A tryptophan, its broad indole ring projecting from a β-strand beside an aspartate, marks the site considered here on a fibronectin type-III domain of human ephrin type-A receptor 6. The binder is a nanobody.

Target sequence: APSLIGVVRKDWASQNSIALSWQAPAFSNGAILDYEIKYYEKEHEQLTYSSTRSKAPSVIITGLKPATKYVFHIRVRTATGYSGYSQKFEFETGDE

Starting nanobody: EVQLVESGGGLVQAGGSLRLSCVASGIISNLDFMAWYRQPPGNERDWVATIIRERTQEADSVKGRFTVSRDNAKNTLYLQMNSLEPEDTATYYCWDARRQIWGQGTLVTVSS

The predicted pose of the binder on its target:
Amino acid sequence: APSLIGVVRKDWASQNSIALSWQAPAFSNGAILDYEIKYYEKEHEQLTYSSTRSKAPSVIITGLKPATKYVFHIRVRTATGYSGYSQKFEFETGDE
Amino acid sequence: EVQLVESGGGLVQAGGSLRLSCVASGIISNLDFMAWYRQPPGNERDWVATIIRERTQEADSVKGRFTVSRDNAKNTLYLQMNSLEPEDTATYYCWDARRQIWGQGTLVTVSS
Repeated sequence: APSLIGVVRKDWASQNSIALSWQAPAFSNGAILDYEIKYYEKEHEQLTYSSTRSKAPSVIITGLKPATKYVFHIRVRTATGYSGYSQKFEFETGDE
Repeated sequence: EVQLVESGGGLVQAGGSLRLSCVASGIISNLDFMAWYRQPPGNERDWVATIIRERTQEADSVKGRFTVSRDNAKNTLYLQMNSLEPEDTATYYCWDARRQIWGQGTLVTVSS
């Protein structure tokens, strides 16, 4: 299985979006197909997760509420399987 | 409206170099998250390289051979491709992540 995604960086945030980047896993045991980014609003952890996919080790998450904390974790998908999820990272959108 | 127009593609022999350009037109104030993707014949579009502000990322398959850069004064994203291999044959697309728009693509063919 691929190694875990390590540090996730917030490159910037607006009132309704957060740009994230990370490094490809150190060991993938096969070609990387994409990354799955799961996230949720911190105050509503038990309701629903959102997810999106990116073929790049970066993504912009849009449609977010202003001044709101979100929790993110990411896994990689390869032809031979998925990694586990990264540790959780908390990032906040900007104010209105 | 904002449009991305790629150019610089063509036929090149293995080991050669090409420089692709992606010119962004319209009223543009922020090109701080741009990327190159490519679609080999009969395959899905795959990620090649990204530039986020001053940082770049390259797919492992092109690392050390391809360099992405940006000239904000010209609203232009570049992809310098060196040591080209036949496996690099694809249509190359420019992507603006903030606006989620694609260019029309430019074809690169690398002959052995």

Every structure here is predicted, and each judgement of binding is computed from the modelled interface rather than measured. Residues are numbered sequentially along each chain, without an antibody numbering scheme.

In the starting model, the nanobody's Arg53 and Arg98 lie against that tryptophan, Trp12, while its Ile52 and Arg55 meet the neighbouring Asp11. Binder residues Phe33 and Ala97 cover the target's Ile60, and Gln57 and the framework engage the target loop from Lys55 to Pro57. Each design is made from the best one so far, called the parent, and compared with it.

## Design 1: Phe33Tyr

Phe33Tyr adds a hydroxyl to a CDR1 ring that rests on the target's Ala19, Ser58, Val59 and Ile60. The replacement is predicted to be harmless but no improvement, so the parent stays. Tyrosine keeps most of the packing and hydrogen-bonds to Ser58 and the Val59 backbone, gains perhaps offset by a lost salt bridge between binder Asp46 and target Lys55.

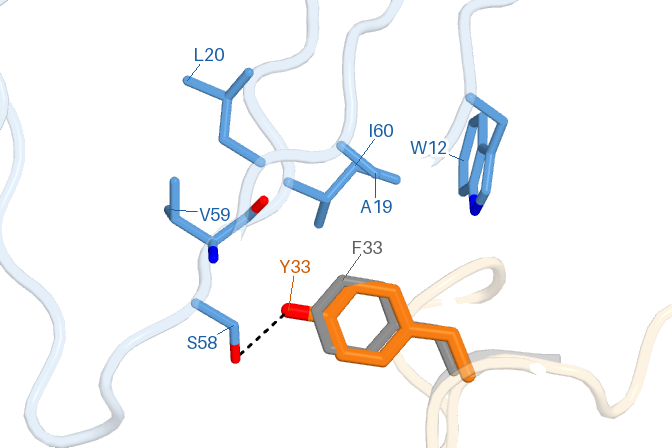
Phe33Tyr, with the old side chain in gray, the new one in orange and target residues, including Ser58, Val59 and Ile60, in blue. Throughout, dashed lines are the polar contacts of just the one model drawn; the description keeps to bonds found in a majority of the models.

## Design 2: Thr50Lys

Thr50 in CDR2 only grazes the target's Ala56 and Ser58. With Thr50Lys, the nanobody is predicted to bind far more weakly, and no reliable complex emerges. A long, charged side chain may be hard to bury here, particularly near the loop bearing the target's Lys55.

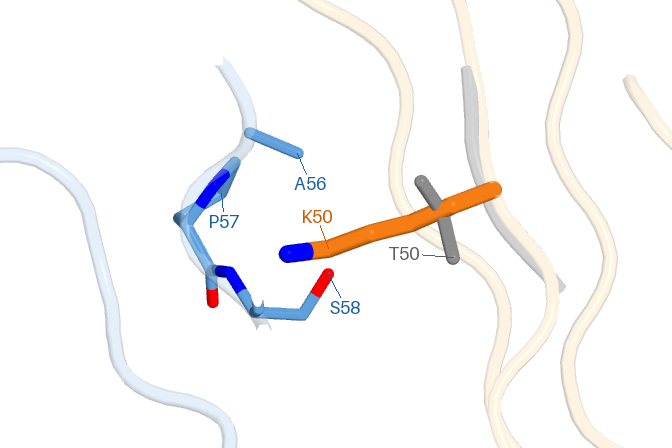
Thr50Lys, laid onto the parent's pose, beside target Ala56, Pro57 and Ser58.

## Design 3: Phe33Leu/Arg55Asn

Phe33Leu/Arg55Asn alters both the ring over the target's Ile60 and a CDR2 arginine that forms a salt bridge with target Asp11, hydrogen-bonds to Ser21 and lies against Arg9. The pair is predicted to diminish binding greatly. The nanobody cannot be placed with confidence; losing the salt bridge is a plausible cause, but the two effects cannot be separated.

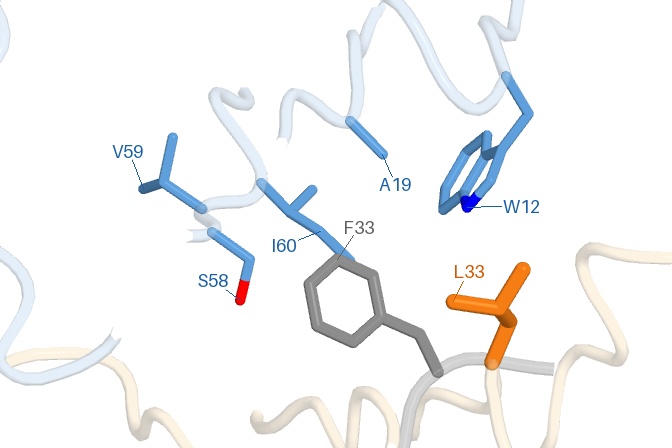
Phe33Leu among target Trp12, Ala19, Ser58 and Ile60.

## Design 4: Ala97Met

Ala97Met lengthens a small CDR3 side chain that sits against the target's Ile60. This design is expected to be a stronger binder and becomes the parent. Methionine itself only brushes target Trp12, Ser58 and Ile60, but its surroundings adjust. Binder Phe33 leaves Ala19 and Ser58 for Trp12, while Arg53 and Gln57 gain hydrogen bonds to the target backbone at Asp11 and Ala24, respectively. The benefit may come from this resettling of the interface.

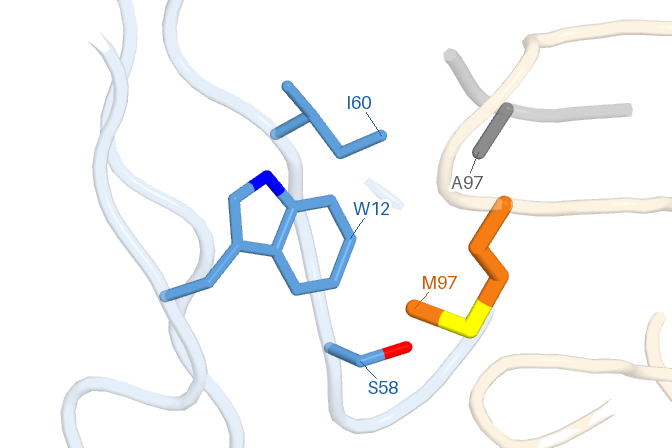
Ala97Met with target Trp12, Ser58 and Ile60.

## Design 5: Gln57Arg

Gln57 in CDR2 hydrogen-bonds to the target's Gln23 and to the backbone of Trp22 and Ala24, and also leans on Pro57. Gln57Arg is predicted to be very harmful, leaving no dependable binding pose. Arginine is longer and cannot accept hydrogen bonds as an amide does, so it probably fits this polar niche poorly.

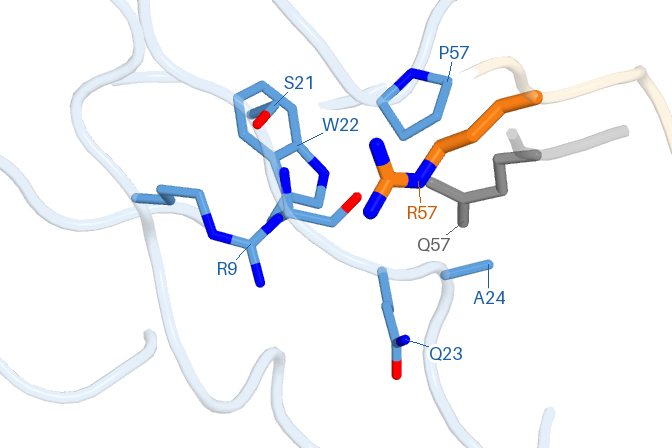
Gln57Arg near target Trp22, Gln23, Ala24 and Pro57.

## Design 6: Gln57Tyr

Gln57Tyr puts an aromatic ring in place of the same hydrogen-bonding amide. The variant is predicted to bind more weakly. Tyrosine retains contact with the target's Pro57 but makes none of the hydrogen bonds, suggesting that packing alone cannot substitute for them.

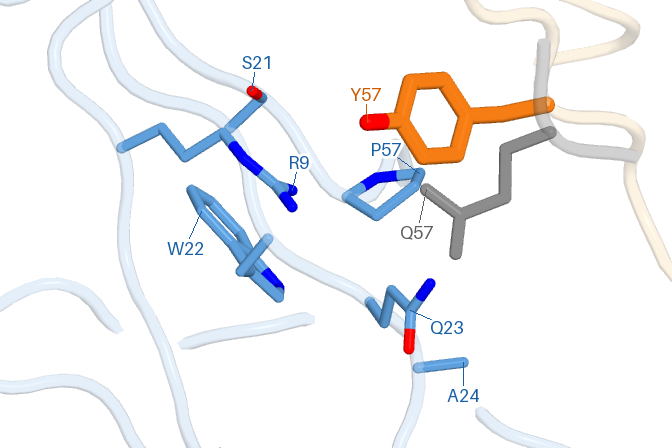
Gln57Tyr beside target Pro57 and the stretch from Ser21 to Ala24.

## Design 7: Phe33Lys

In the current parent, Phe33 lies against the target's Asp11 and Trp12. Phe33Lys is expected to give a much weaker binder, and no trustworthy pose is found. Although lysine might in principle pair with Asp11, the cost of stripping water from its charge in a largely nonpolar setting probably dominates.

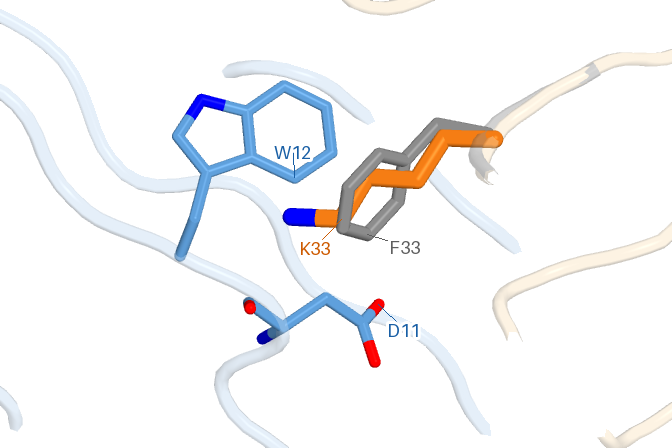
Phe33Lys, superimposed on the parent's pose, with target Asp11 and Trp12.

## Design 8: Ile52Thr/Arg98Leu

Ile52Thr/Arg98Leu changes a CDR2 residue touching the target's Asp11 and a CDR3 residue touching its Trp12. Together they are predicted to diminish binding sharply. Leucine still meets Trp12, but threonine scarcely reaches Asp11. The hydrogen bonds to the target backbone at Asp11 and Ala24 disappear, as does binder Gln100's contact with Ile60. The interface seems to loosen broadly, though neither replacement can be blamed alone.

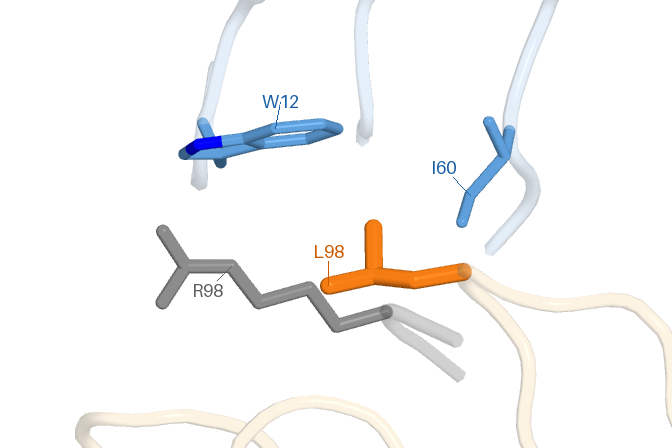
Arg98Leu with target Trp12 and Ile60.

## Design 9: Arg53Glu/Arg55Thr

The parent's Arg53 hydrogen-bonds to the backbone of target Asp11, and its Arg55 sits against the like-charged target Arg9. Arg53Glu/Arg55Thr is predicted to be harmful. Glutamate forms a salt bridge with Arg9, which threonine only skims. Even so, making CDR2 more negative may suit the nearby Asp11 poorly.

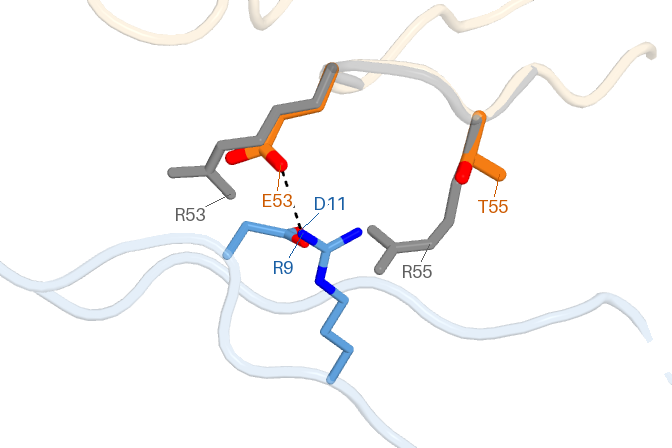
Arg53Glu/Arg55Thr opposite target Arg9 and Asp11.

## Design 10: Phe33Tyr/Arg55Tyr

Phe33Tyr/Arg55Tyr replaces the ring against the target's Asp11 and Trp12 and the arginine beside its Arg9. The result is expected to be a weaker binder. Tyr33 keeps the Trp12 contact, Tyr55 hardly meets Arg9, and binder Arg53 loses its bond to the Asp11 backbone. Since Phe33Tyr was neutral in an earlier parent, suspicion falls on position 55, without proof.

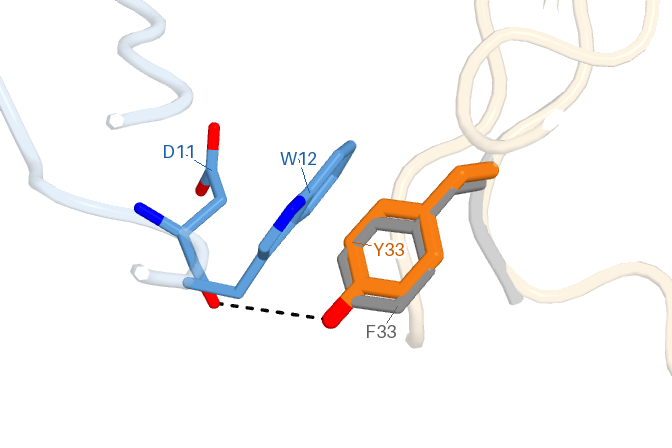
Phe33Tyr next to target Asp11 and Trp12.

## Design 11: Arg98Ile

Arg98Ile exchanges the flexible, charged CDR3 residue on the target's Trp12 for a branched hydrocarbon. The nanobody is predicted to bind more tightly, and the replacement is carried forward. Isoleucine maintains the Trp12 contact, although binder Gln57 gives up its bond to the Ala24 backbone. A compact nonpolar side chain may cover the indole at less cost in desolvation and lost mobility.

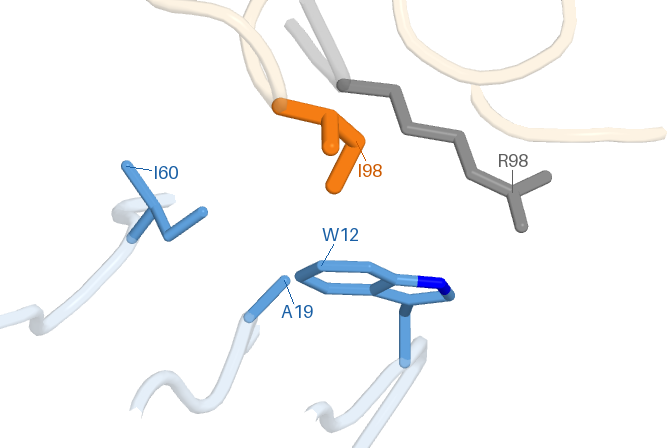
Arg98Ile with target Trp12, Ala19 and Ile60.

## Design 12: Ile98Met

Ile98Met swaps the new isoleucine on target Trp12 for a longer, unbranched chain, and is predicted to diminish binding. Methionine still rests on Trp12, and binder Met97 adds contact with target Val59, so the contacts do not explain the decline. Greater flexibility is one possible cost.

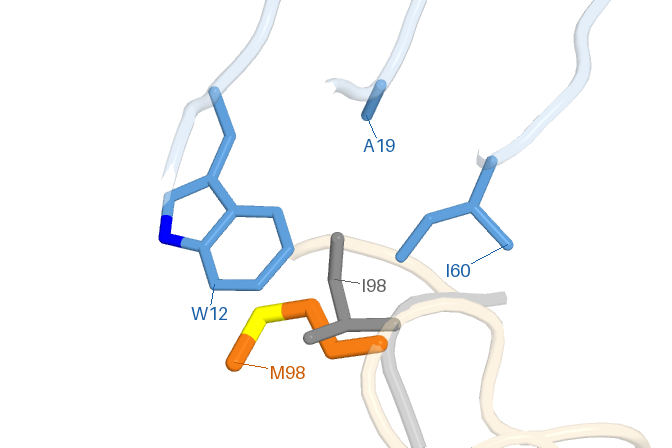
Ile98Met beside target Trp12, Ala19 and Ile60.

## Design 13: Ile52Met/Arg55Tyr

In this parent, Ile52 packs against the target's Asp11, while Arg55, still near Arg9, pairs with that aspartate and hydrogen-bonds to Ser21. Ile52Met/Arg55Tyr is predicted to bind more weakly. Methionine reaches target Asp11 and Ser58, and tyrosine lies on Ser21. Other contacts form, but they apparently fail to repay the loss of the salt bridge, of Arg53's bond to the target backbone and of Ile98's packing on Trp12.

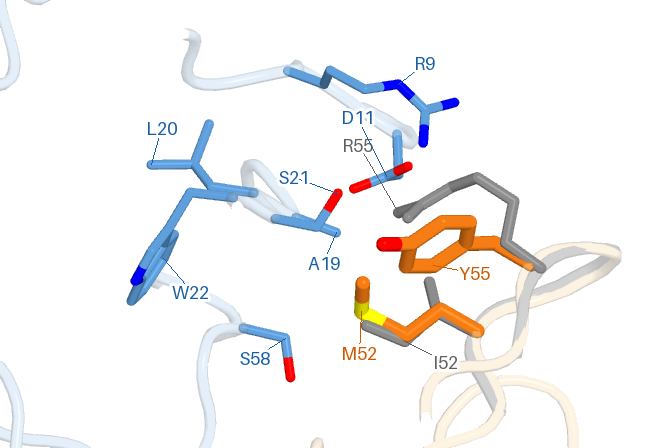
Ile52Met/Arg55Tyr, with the parent laid onto the new pose, near target Arg9, Asp11, Ser21 and Ser58.

## Design 14: Ile98Val

Ile98Val trims a carbon from the side chain covering the target's Trp12. This replacement is predicted to be harmful. Valine contacts target Ile60 instead, and binder Gln100 loses its own hold on that residue. Branching alone seems insufficient without the reach to meet the indole.

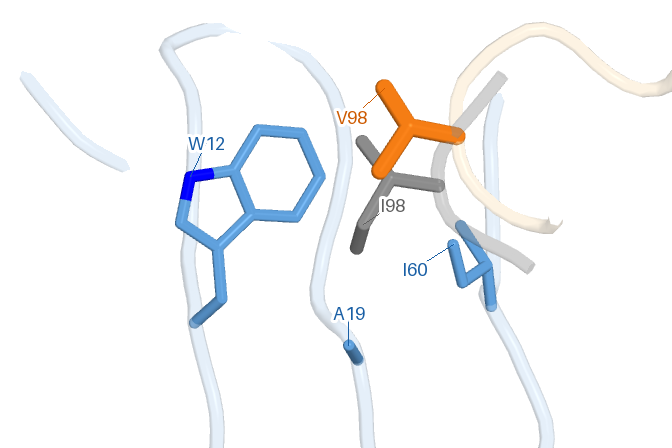
Ile98Val among target Trp12, Ala19 and Ile60.

## Design 15: Arg53Lys

Arg53Lys conserves the charge of the residue bonded to the backbone of target Asp11. Predicted binding is essentially unchanged, and the parent is retained. Lysine makes the same bond, and binder Gln57 regains its bond to target Ala24, so arginine's guanidinium group appears dispensable here.

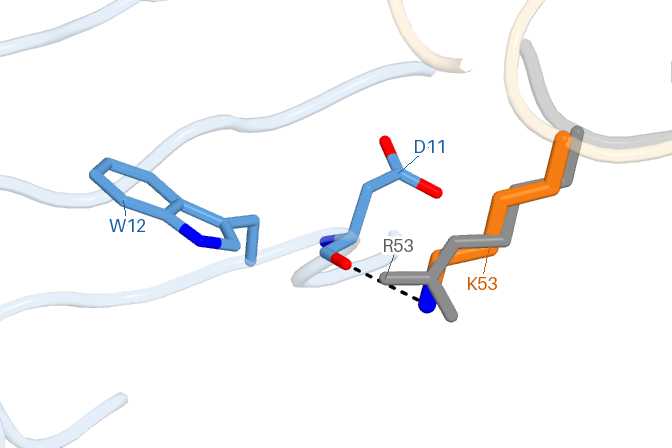
Arg53Lys with target Asp11 and Trp12.

## Design 16: Phe33Leu/Thr50Leu

Phe33Leu/Thr50Leu removes the ring against the target's Asp11 and Trp12 and enlarges the threonine that skims Ala56 and Ser58. The combination is predicted to boost binding and becomes the parent. Leu33 touches target Asp11, Trp12 and Ala19 only lightly, whereas Leu50 settles on Pro57. Binder Gln57 recovers its bond to Ala24, and Arg55 loses its bond to Ser21. New nonpolar packing on the proline is a plausible benefit, but the credit belongs to the pair.

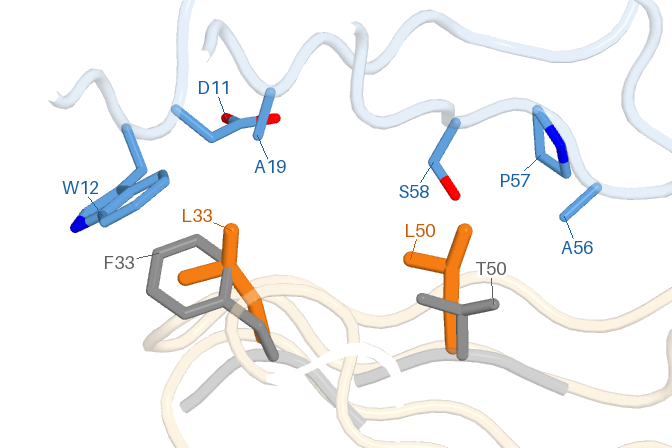
Phe33Leu/Thr50Leu with target Asp11, Trp12, Ala19 and Pro57.

## Design 17: Leu33Tyr/Met97Gly

Leu33 lies at the fringe of the target's Asp11, Trp12 and Ala19, and Met97 now rests on its Ile60. Leu33Tyr/Met97Gly is expected to be a far weaker binder. Tyrosine packs against target Trp12, Ser58 and Ile60 and hydrogen-bonds to Ser58 and the Val59 backbone, but glycine scarcely meets Ile60, and binder Gln100 parts from it. A more mobile CDR3 with less grip on Ile60 may outweigh the added contacts.

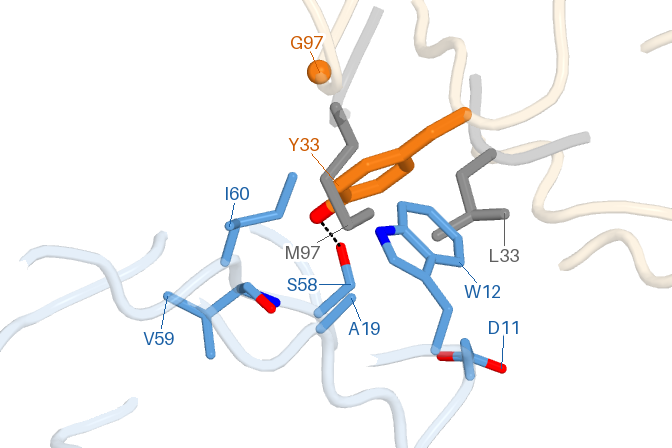
Leu33Tyr/Met97Gly near target Trp12, Ser58, Val59 and Ile60.

## Design 18: Arg53Tyr

Arg53Tyr removes the charge from the residue bonded to the target's Asp11 backbone. It is predicted to be harmless, with no gain, and is not adopted. Tyrosine preserves the bond and also packs on Asp11, suggesting that hydrogen bonding matters more here than positive charge.

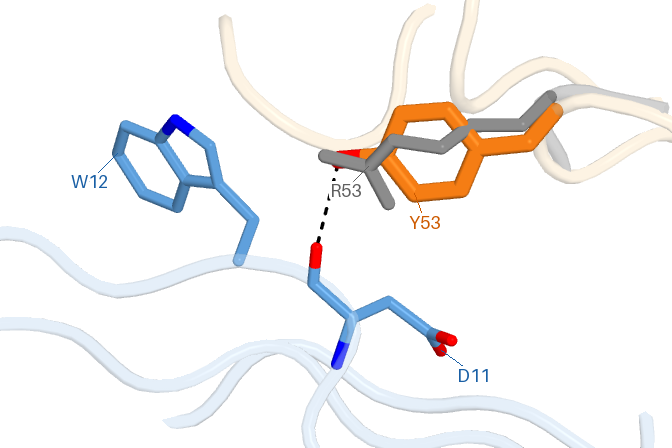
Arg53Tyr beside target Asp11 and Trp12.

## Design 19: Leu33Thr

Leu33Thr places a smaller, polar residue where leucine brushes the target's Asp11, Trp12 and Ala19. The variant is predicted to bind more weakly. Threonine makes no consistent contact with the target, which implies that even lightly touching nonpolar bulk is useful here.

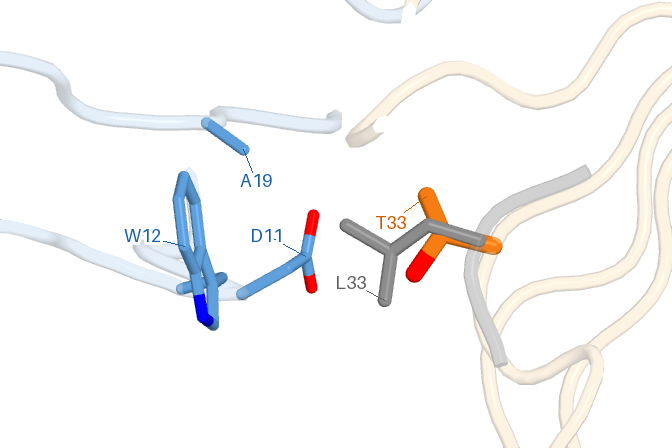
Leu33Thr with target Asp11, Trp12 and Ala19.

## The final design and the target's preferences

The best design overall is design 16, which carries Phe33Leu/Thr50Leu/Ala97Met/Arg98Ile. It is predicted to bind far more tightly than the starting nanobody, and its interface is modelled with confidence.

Final nanobody: EVQLVESGGGLVQAGGSLRLSCVASGIISNLDLMAWYRQPPGNERDWVALIIRERTQEADSVKGRFTVSRDNAKNTLYLQMNSLEPEDTATYYCWDMIRQIWGQGTLVTVSS

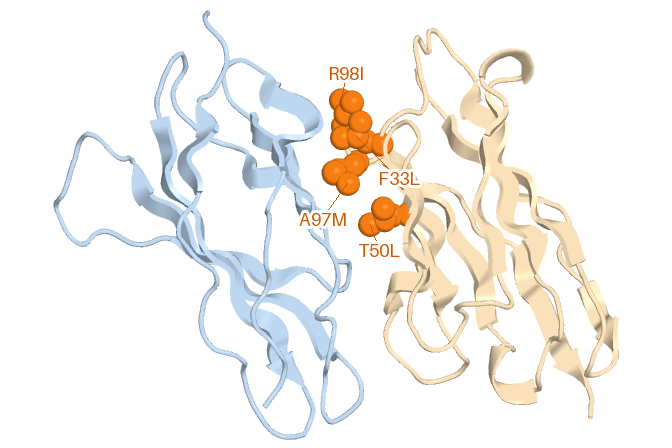
The whole final complex, with the target in pale blue, the binder in pale orange and side chains that differ from the start as orange spheres.

The predictions favor a binder that covers the target's Trp12, Ile60 and Pro57 with well-fitted nonpolar side chains. At binder position 98, isoleucine suits Trp12 better than arginine, methionine or valine. Methionine is preferred to alanine at 97, where it joins Gln100 on Ile60. Leucines at 33 and 50 are favored as a pair, with Leu50 sharing Pro57 with the framework's Trp47. That tryptophan and binder Glu44, which forms a salt bridge with target Lys55, are part of the final interface but remain untested.

Around this packing, the models favor specific polar partners in CDR2: glutamine at 57 for the target backbone at Trp22 and Ala24, and a hydrogen-bond donor at 53, whether arginine, lysine or tyrosine, for the Asp11 backbone. Binder Ile52 and Arg55 also appear worth keeping against Asp11, although they are only ever replaced alongside other residues.

The predictions disfavor lysine at 33 or 50, threonine at 33, arginine or tyrosine at 57, and the combination that reduces 97 to glycine. Added hydrogen bonds or salt bridges do not by themselves improve modelled binding when existing packing or backbone bonds are lost in exchange.